# Editing a minibinder against a thioredoxin family protein

A binder at this site must cover exposed hydrophobic side chains while accommodating the charged groups around them, which are costly to strip of water unless they find a partner. The target is a thioredoxin family protein from a Gammaproteobacteria bacterium, and the binder is an 86-residue helical miniprotein. All structures and outcomes here are computed rather than measured, with effects on binding inferred from the modelled complexes.

Target sequence: MSRCAPPAGSDAPEVEVLIIGRGEAAERLKKRLNCAAGALGLRLTLEHLRDDVRAAELGARRGPLVLLNGIPIADGAEPVETIQARLHLAHEGEES

Starting binder: SDEKLTLVLLRKLLKEVKSPRLKEFIRKMIREVEEEGKPFSPRAVRNQLFAFLYFNNEGGVSSEEARKEIESIFRSALKEAKAELQ

Structure prediction before any mutation:
């Protein structure tokens, strides 16, 4: 039971992520990621790669994956709070 | 156009990256844009370069140095590509 904060405004710091995967698992992960970004006050910009051929060429295997500048932050097993913590740390690391 | 910028960007990246596997991946993207008309943006190119580094563990995606090097190469290549098309 988590409450999603509303999306951050256009003036909020931007964070860009890549979501790899398709199907219900990937869509659920996208929703959790949006919720986590909203809780942090971050404006989320998403690229969603659903193309299995391209994903395989990258070396992706099974299930969805979220990457921030090549840093894995979620694969669908995590609760929103864990995704939020990882997104926060990854975003803070890029800021330094 | 965005497609034209992306092709120039990809060719400059191909020239600067060292890894044969990364070069091959970039060549494949070039063919996909030229032959299939795939709409890669520069942002999509950047994201997929970082994903490639992560999955292939080349120089370690866990290596902050490798990520910073690719970011620097990408930023420079994009700047040059924009200037070339001006």
């Amino acid at each position: 039971m988590s409450r999603c904060a509303p999306p951050a405004g256009s003036d909020a710091p931007e964070v860009e992520v890549l979501i790899i995967g398709r199907g219900e698992a990937a869509e659920r992960l996208k929703k959790r990621l949006n919720c986590a970004a909203g809780a942090l006050g971050l404006r989320l910009t998403l690229e969603h790669l659903r193309d299995d051929v391209r994903a395989a060429e990258l070396g992706a295997r099974r299930g969805p994956l979220v990457l921030l500048n090549g840093i894995p932050i979620a694969d669908g097993a995590e609760p929103v709070e864990t995704i939020q913590a990882r997104l926060h740390l990854a975003h803070e690391g890029e800021e330094s | 156009s965005d497609e034209k910028l992306t092709l120039v960007l990809l060719r400059k990246l191909l020239k600067e990256v060292k890894s044969p596997r990364l070069k091959e991946f970039i060549r494949k993207m070039i063919r996909e844009v030229e032959e299939e008309g795939k709409p890669f943006s520069p942002r999509a190119v950047r994201n997929q370069l970082f994903a490639f580094l992560y999955f292939n563990n080349e120089g370690g995606v866990s290596s902050e140095e490798a990520r910073k090097e690719i970011e620097s190469i990408f930023r420079s290549a994009l700047k040059e590509a924009k200037a070339e098309l001006q």

Binder helix 3 lies across the target's strands, from the acidic E14, E16 and E47 to a hydrophobic patch around L58 and L65. Binder helix 2 faces target R54 and E57, and helix 4 sits by target I71. Each step edits the parent sequence, meaning the best binder so far, and is compared with it.

## Step 1: E71M

Binder E71, in helix 4, has no stable contact with the target. With E71M engineered in, the target is predicted to find the binder a much tighter partner, and the edit is carried forward.

M71 packs against target N69. New salt bridges join binder R46 to target E16 and binder R75 to target E94, although binder K28 moves near the like-charged target R54. Replacing an unpaired acid with a flexible nonpolar chain probably helps helix 4 settle against this acidic surface.

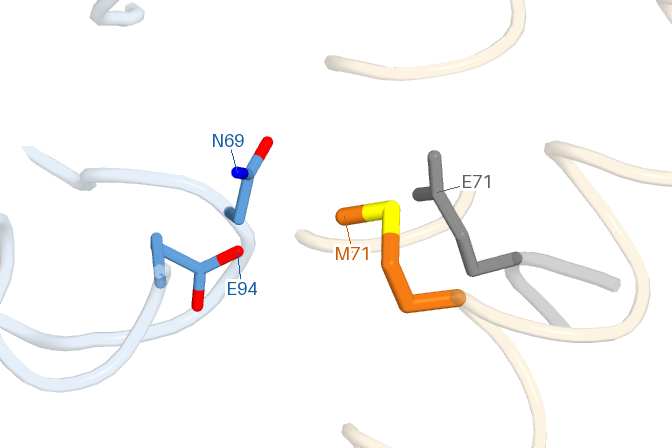
E71M near target N69 and E94, with the old side chain in gray, the new one in orange and target residues in blue. Here and below, any dashes link polar atoms that lie close in one sampled model; only those that persist from model to model count as bonds in the text.

## Step 2: E32V+R67I

Binder E32, in helix 2, pairs with target R54 and lies near target E57. Binder R67, in helix 4, hydrogen-bonds to the target's N69 backbone, packs against G70 and I71, and pairs with E94. In the prediction, E32V+R67I falls far below the parent sequence.

No reliable pose emerges. Neither replacement can form a salt bridge, so the binder may lose two anchors at once, but their separate effects are unknown.

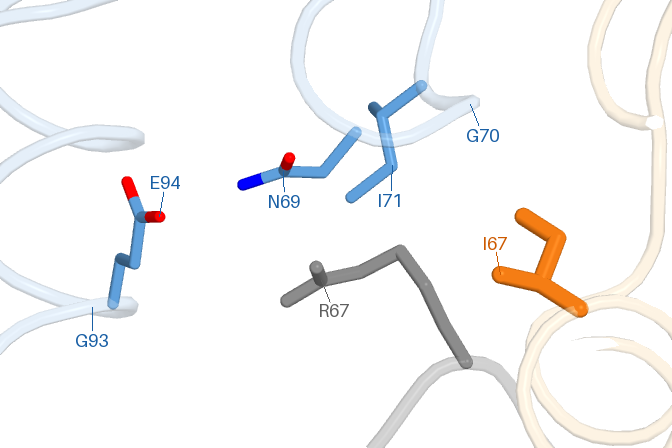
R67I with target N69, G70, I71 and E94.

## Step 3: M29W+R43E+F55I+R67I

Binder M29 grazes target R54, and binder R67 holds the target's N69–I71 segment and E94. In helix 3, R43 pairs with target E14 and E16, while F55 covers target I20, L58, G59, A60 and L65. There is reason to expect far weaker binding from M29W+R43E+F55I+R67I.

The model cannot place this variant with confidence. An acid facing two glutamates and a smaller side chain on the hydrophobic patch are plausible liabilities, though none of the four edits is isolated.

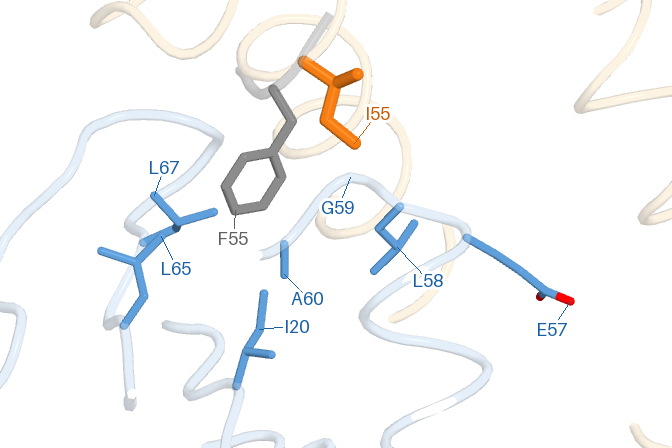
F55I, with the variant laid onto the parent sequence's pose, near target I20, L58 and L65.

## Step 4: R43L+N56K

Besides its two salt bridges, binder R43 packs against target E16 and T45. Binder N56, also in helix 3, hydrogen-bonds to the backbone of target L58. The binder carrying R43L+N56K is modelled to bind far less well than the parent sequence.

L43 retains only packing on target E16, K56 merely brushes target E57–G59, and binder R75 loses target E94. Both edited sites give up polar interactions, and either could drive the decline.

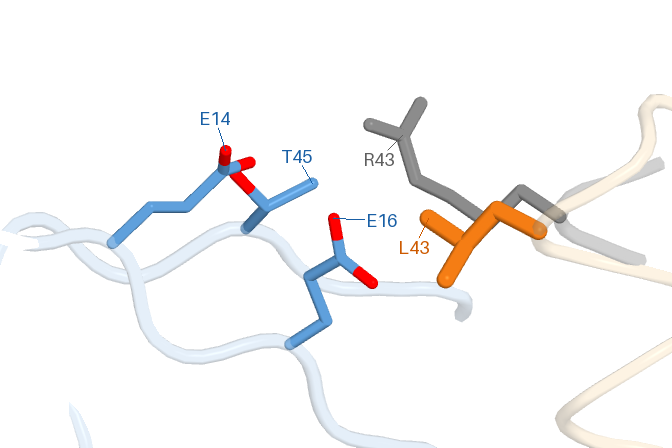
R43L with target E14, E16 and T45.

## Step 5: R43F+F50P

Binder R43 bridges target E14 and E16, and binder F50, in the middle of helix 3, rests on target N69. Predicted affinity for R43F+F50P drops sharply.

F43 packs against target E16, T45, L46 and E47 but offers no charge. P50 still touches target N69, while binder N47 loses target L18 and E47. Proline lacks a backbone amide hydrogen and may distort the helix, adding to any cost of the lost salt bridges.

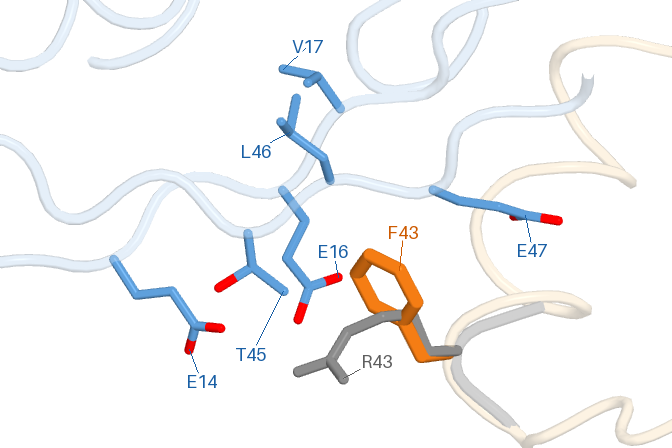
R43F with target E14, E16 and T45–E47.

## Step 6: R46I

Binder R46, in helix 3, forms a salt bridge with target E16 and a hydrogen bond with target N69. Given R46I, the target is expected to find the binder a much looser partner.

I46 makes no lasting contact. Binder N47, Q48 and R67 also lose interactions with target E47, L58 and E94, respectively. This single edit suggests that a long, positive side chain here helps seat the wider interface.

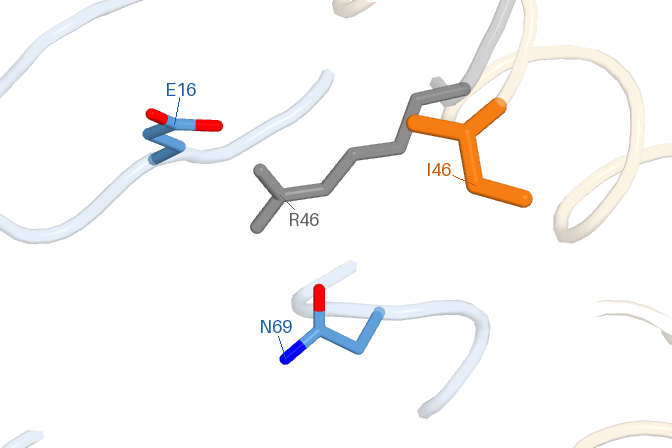
R46I with target E16 and N69.

## Step 7: R46K+N56H

Binder R46 links target E16 and N69, and binder N56 bonds to the target's L58 backbone. By computation, R46K+N56H outperforms the parent sequence, and both edits are kept.

K46 and H56 reproduce the interactions of the residues they replace. Lysine evidently supplies the charge and reach that isoleucine lacks, and histidine remains a hydrogen-bond donor. The contacts do not explain the gain or show which edit provides it.

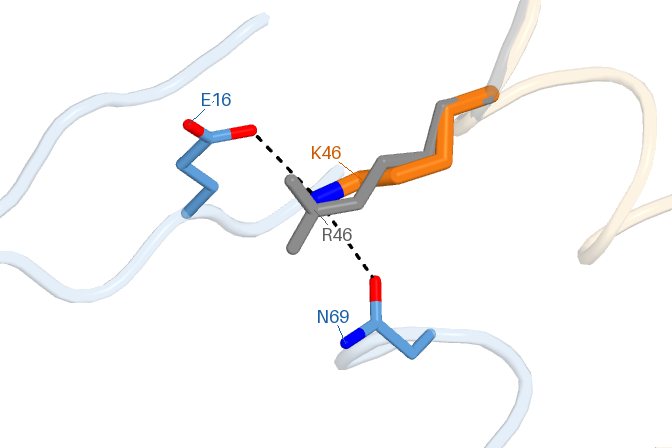
R46K with target E16 and N69.

## Step 8: F40V+M71Y

Binder F40, in the loop before helix 3, lightly touches target R54, and binder M71 packs against target N69. F40V+M71Y is expected to make binding weaker.

V40 has no stable contact, and Y71 leaves N69 and only skims target E94. Binder R67 loses its bridge to E94, though binder K28 and A51 gain packing on target E57 and L58. A rigid ring may fit at position 71 less well than methionine, but F40V could also contribute.

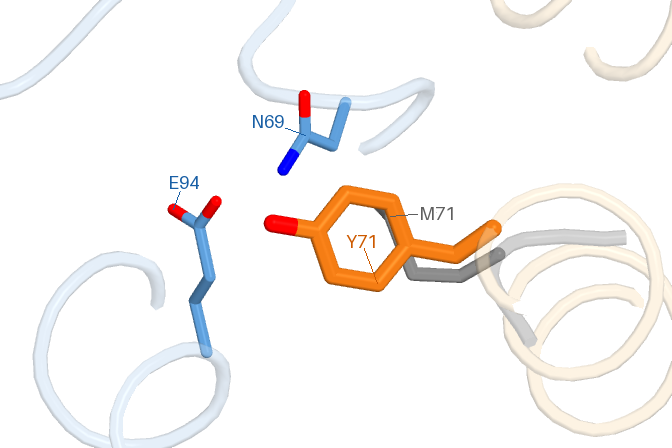
M71Y with target N69 and E94.

## Step 9: F40Y

This edit adds a hydroxyl to binder F40, which just reaches target R54. The F40Y variant falls short of the parent sequence in predicted binding.

Y40 hydrogen-bonds to target R54, and binder K28 and A51 gain packing on target E57 and L58. These contacts do not account for the decline. An exposed hydrogen bond competes with water and need not bring a net benefit.

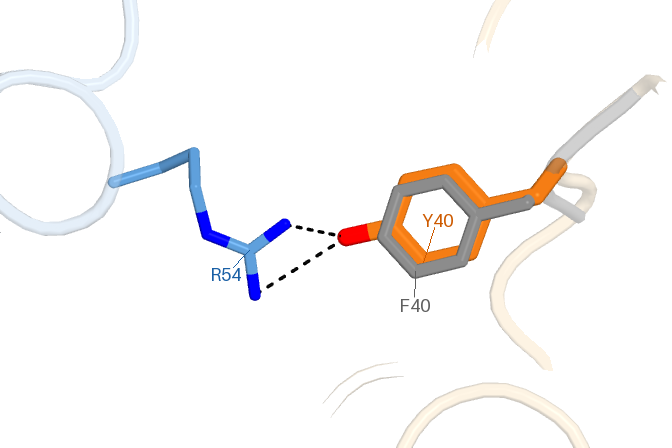
F40Y with target R54.

## Step 10: R43V+Q48T

Binder R43 pairs with target E14 and E16. Binder Q48, further along helix 3, hydrogen-bonds to target E47 and R54 and packs against L58. Computed affinity for R43V+Q48T goes down steeply.

V43 keeps only packing on target E16, and T48 scarcely reaches target R54 and L58. Binder A51 gains packing on L58. Both replacements are short and β-branched, so lost polar contacts and a less stable helix may each play a part.

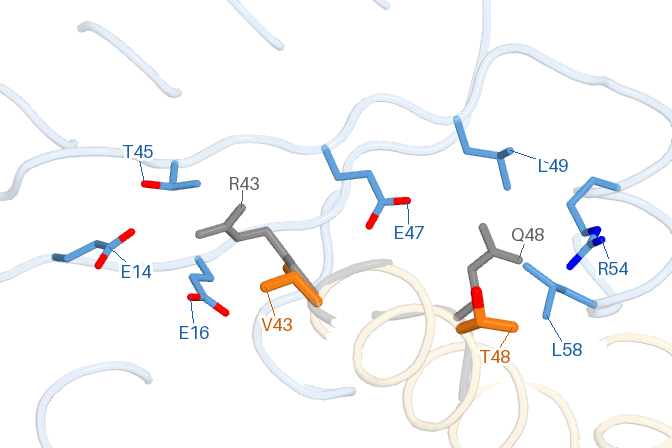
R43V+Q48T with target E14, E16, E47, R54 and L58.

## Step 11: K28R

Binder K28, in helix 2, forms a salt bridge with target E57. With K28R, the target is predicted to find an essentially unchanged partner, and the parent sequence stays.

R28 packs against E57 without the salt bridge and approaches the positive target R54. The neutral result suggests that this particular ion pair contributes little, or that the packing offsets its loss.

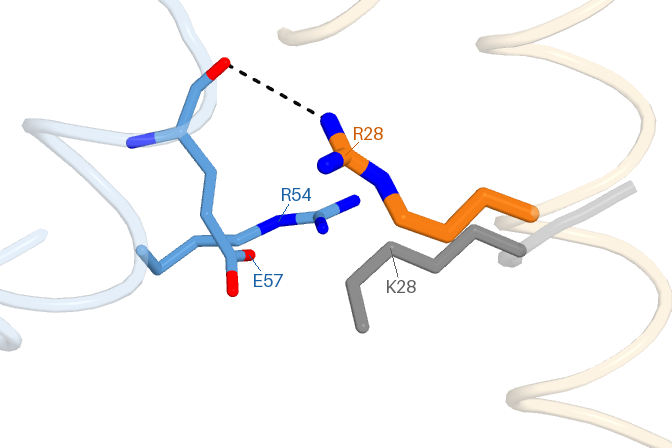
K28R with target R54 and E57.

## Step 12: K28R+R67L

Binder K28 pairs with target E57, while binder R67 packs against target G70 and I71 and pairs with E94. As modelled, K28R+R67L underperforms the parent sequence by a wide margin.

R28 lies near target R54, and L67 touches only target G70. Because K28R alone is about neutral, R67L is the likely cause. Leucine lacks arginine's reach and charge, as does the isoleucine in steps 2 and 3.

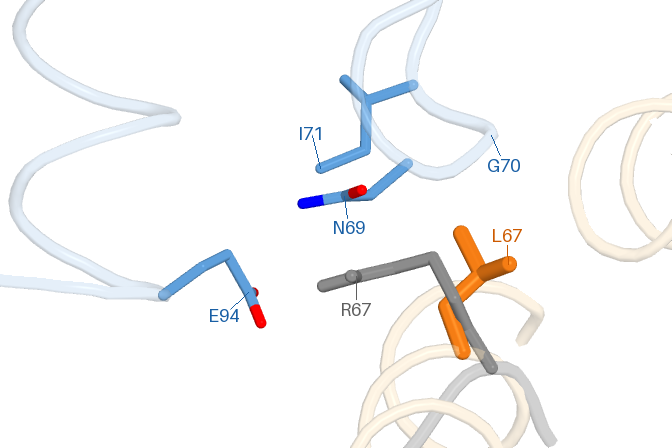
R67L with target G70, I71 and E94.

## Step 13: E32D+R43A

Binder E32 pairs with target R54, and binder R43 with target E14 and E16. There is reason to expect weaker binding from E32D+R43A.

D32 preserves its salt bridge, whereas A43 hardly contacts target E16 and E47. Binder A51 gains packing on target L58, and binder R67 trades packing on target G70 for a bond to the N69 backbone. The missing charge at position 43 is the likelier cause, though it is not isolated.

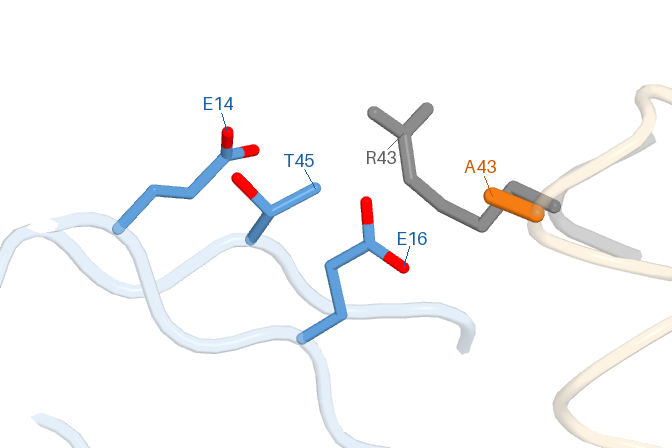
R43A with target E14, E16 and T45.

## Step 14: V17I+K38R+A44S+A66H

Binder V17, in a loop, and A66, in helix 4, make no stable target contact. Binder loop residue K38 lies near target R54, and A44, in helix 3, grazes target E47. The binder carrying V17I+K38R+A44S+A66H surpasses the parent sequence in predicted binding, and all four edits are carried forward.

S44 hydrogen-bonds to target E47, and binder R67 regains its bond to the target's N69 backbone. R38 remains near target R54, while I17 and H66 stay out of contact. A small hydroxyl suits the neighbouring carboxylate, but the gain belongs to the four edits together.

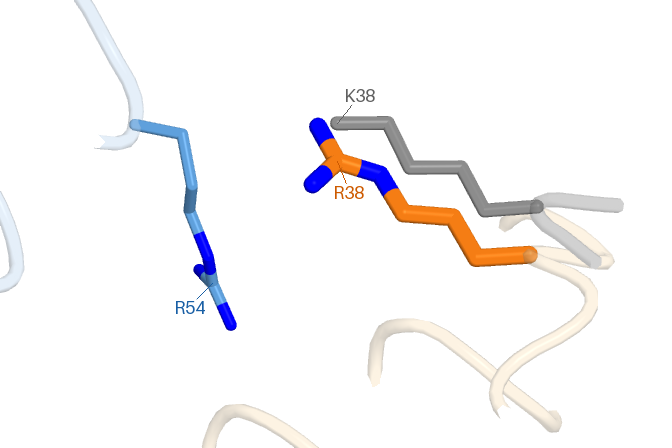
K38R with target R54.

## Step 15: F50H+A51G

Binder F50 packs against target N69, and binder A51 lightly contacts target L18, I20, L58 and L67. Predicted affinity for F50H+A51G falls markedly.

The complex has no dependable pose. Glycine may loosen helix 3 and leave a gap over the hydrophobic patch, while histidine makes the adjacent position more polar. Their effects cannot be separated.

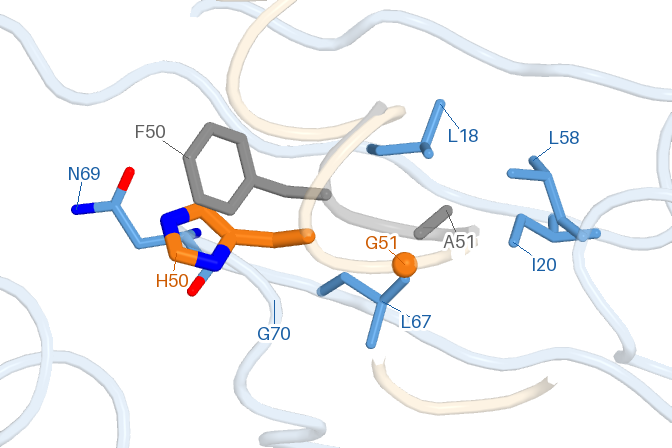
F50H+A51G with target L18, I20, L58, L67 and N69.

## Step 16: S44N+Q48S+R67I+K68W

Binder S44 bonds to target E47, and binder Q48 bonds to target R54 and packs against L58. In helix 4, R67 engages target N69–I71 and E94, and K68 brushes target G93. With S44N+Q48S+R67I+K68W, the target is expected to find a far looser partner.

No binding mode is predicted with confidence. The result agrees with the other variants lacking R67, but three further edits prevent a firm attribution.

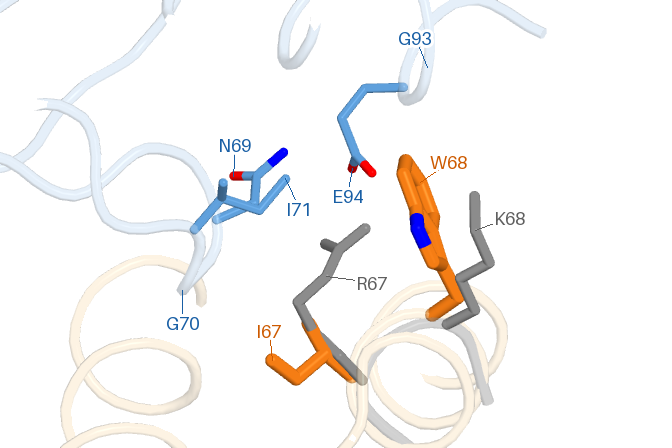
R67I+K68W, with the variant laid onto the parent sequence's pose, near target N69–I71, G93 and E94.

## Step 17: N47I+F50K

Binder N47 packs against target L18 and hydrogen-bonds to target E47, and binder F50 lies on target N69. In the model, N47I+F50K does far worse than the parent sequence.

I47 keeps the packing but cannot make the hydrogen bond, and K50 only skims target N69 and G70. Binder K46 and R67 lose their bonds to N69, and binder Q48 leaves target L58. A new salt bridge from binder R38 to target D51 apparently cannot offset this general loosening, which either edit may cause.

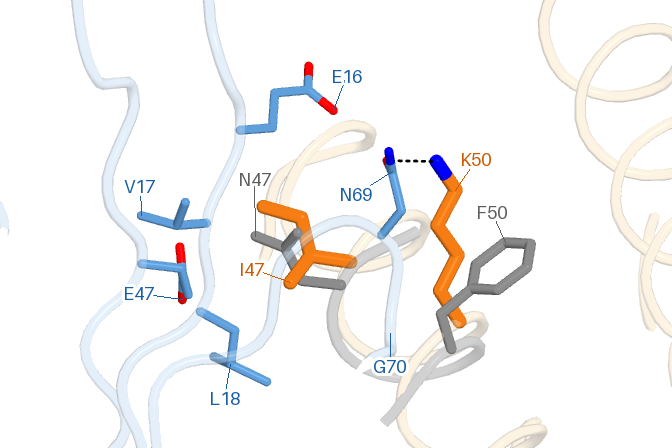
N47I+F50K with target L18, E47, N69 and G70.

## Step 18: F55Q

Binder F55 spans target I20, L58, G59, A60 and L65. F55Q is expected to weaken binding.

Q55 retains only L58 and G59. Binder H56 loses its bond to the target's L58 backbone, although binder A51 gains packing on that leucine. A polar amide probably covers this hydrophobic patch less effectively than a broad aromatic ring.

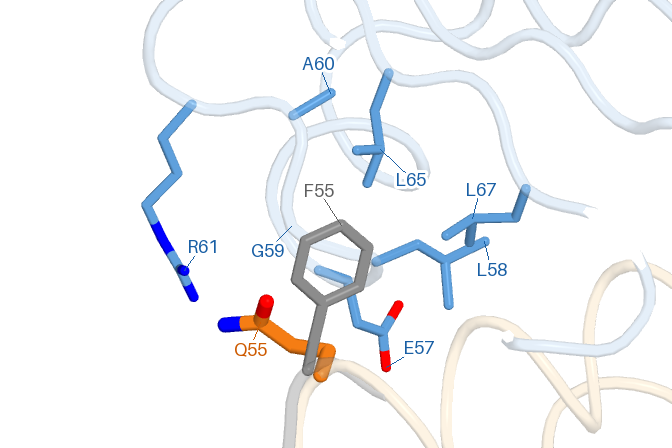
F55Q with target I20, L58, G59, A60 and L65.

## The resulting design

The best design carries V17I+K38R+A44S+R46K+N56H+A66H+E71M. It has a confidently modelled interface and is predicted to bind far better than the starting binder.

Final sequence: SDEKLTLVLLRKLLKEIKSPRLKEFIRKMIREVEEEGRPFSPRSVKNQLFAFLYFHNEGGVSSEEHRKEIMSIFRSALKEAKAELQ

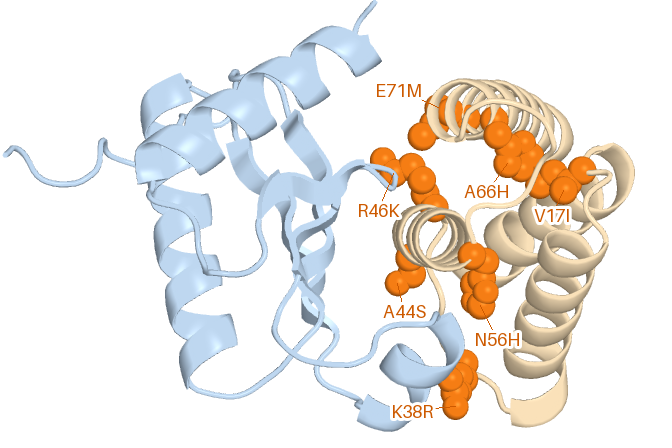
The final complex, with the target in pale blue, the binder in pale orange and side chains that differ from the start as orange spheres.

## What this target wants from a binder

The predictions favor a hydrophobic centre flanked by long, positive side chains. Binder F55 covers the patch around target I20, L58 and L65, where an aromatic ring is preferred to an amide. Binder F25, F52 and Y54 add packing, though none is varied here.

On one flank, binder position 46 favors lysine or arginine to reach target E16 and N69. Binder R43 pairs with target E14 and E16, and every variant lacking it fares worse, always with other edits present. On the other flank, the models favor binder R67 facing target E94, and methionine over glutamate at position 71, against target N69.

The best design also places hydrogen-bonding side chains at binder positions 44 and 47 for target E47, at 48 for target R54, and at 56 for the target's L58 backbone. It keeps an acid at 32 for target R54 and phenylalanine at 50 against target N69. Evidence for these comes from combined edits. Binder position 28 accepts lysine or arginine.

The predictions argue against nonpolar replacements at binder positions 43, 46 and 67 and, less directly, against proline or glycine within helix 3. An added hydrogen bond is not sufficient grounds for an edit, as F40Y shows.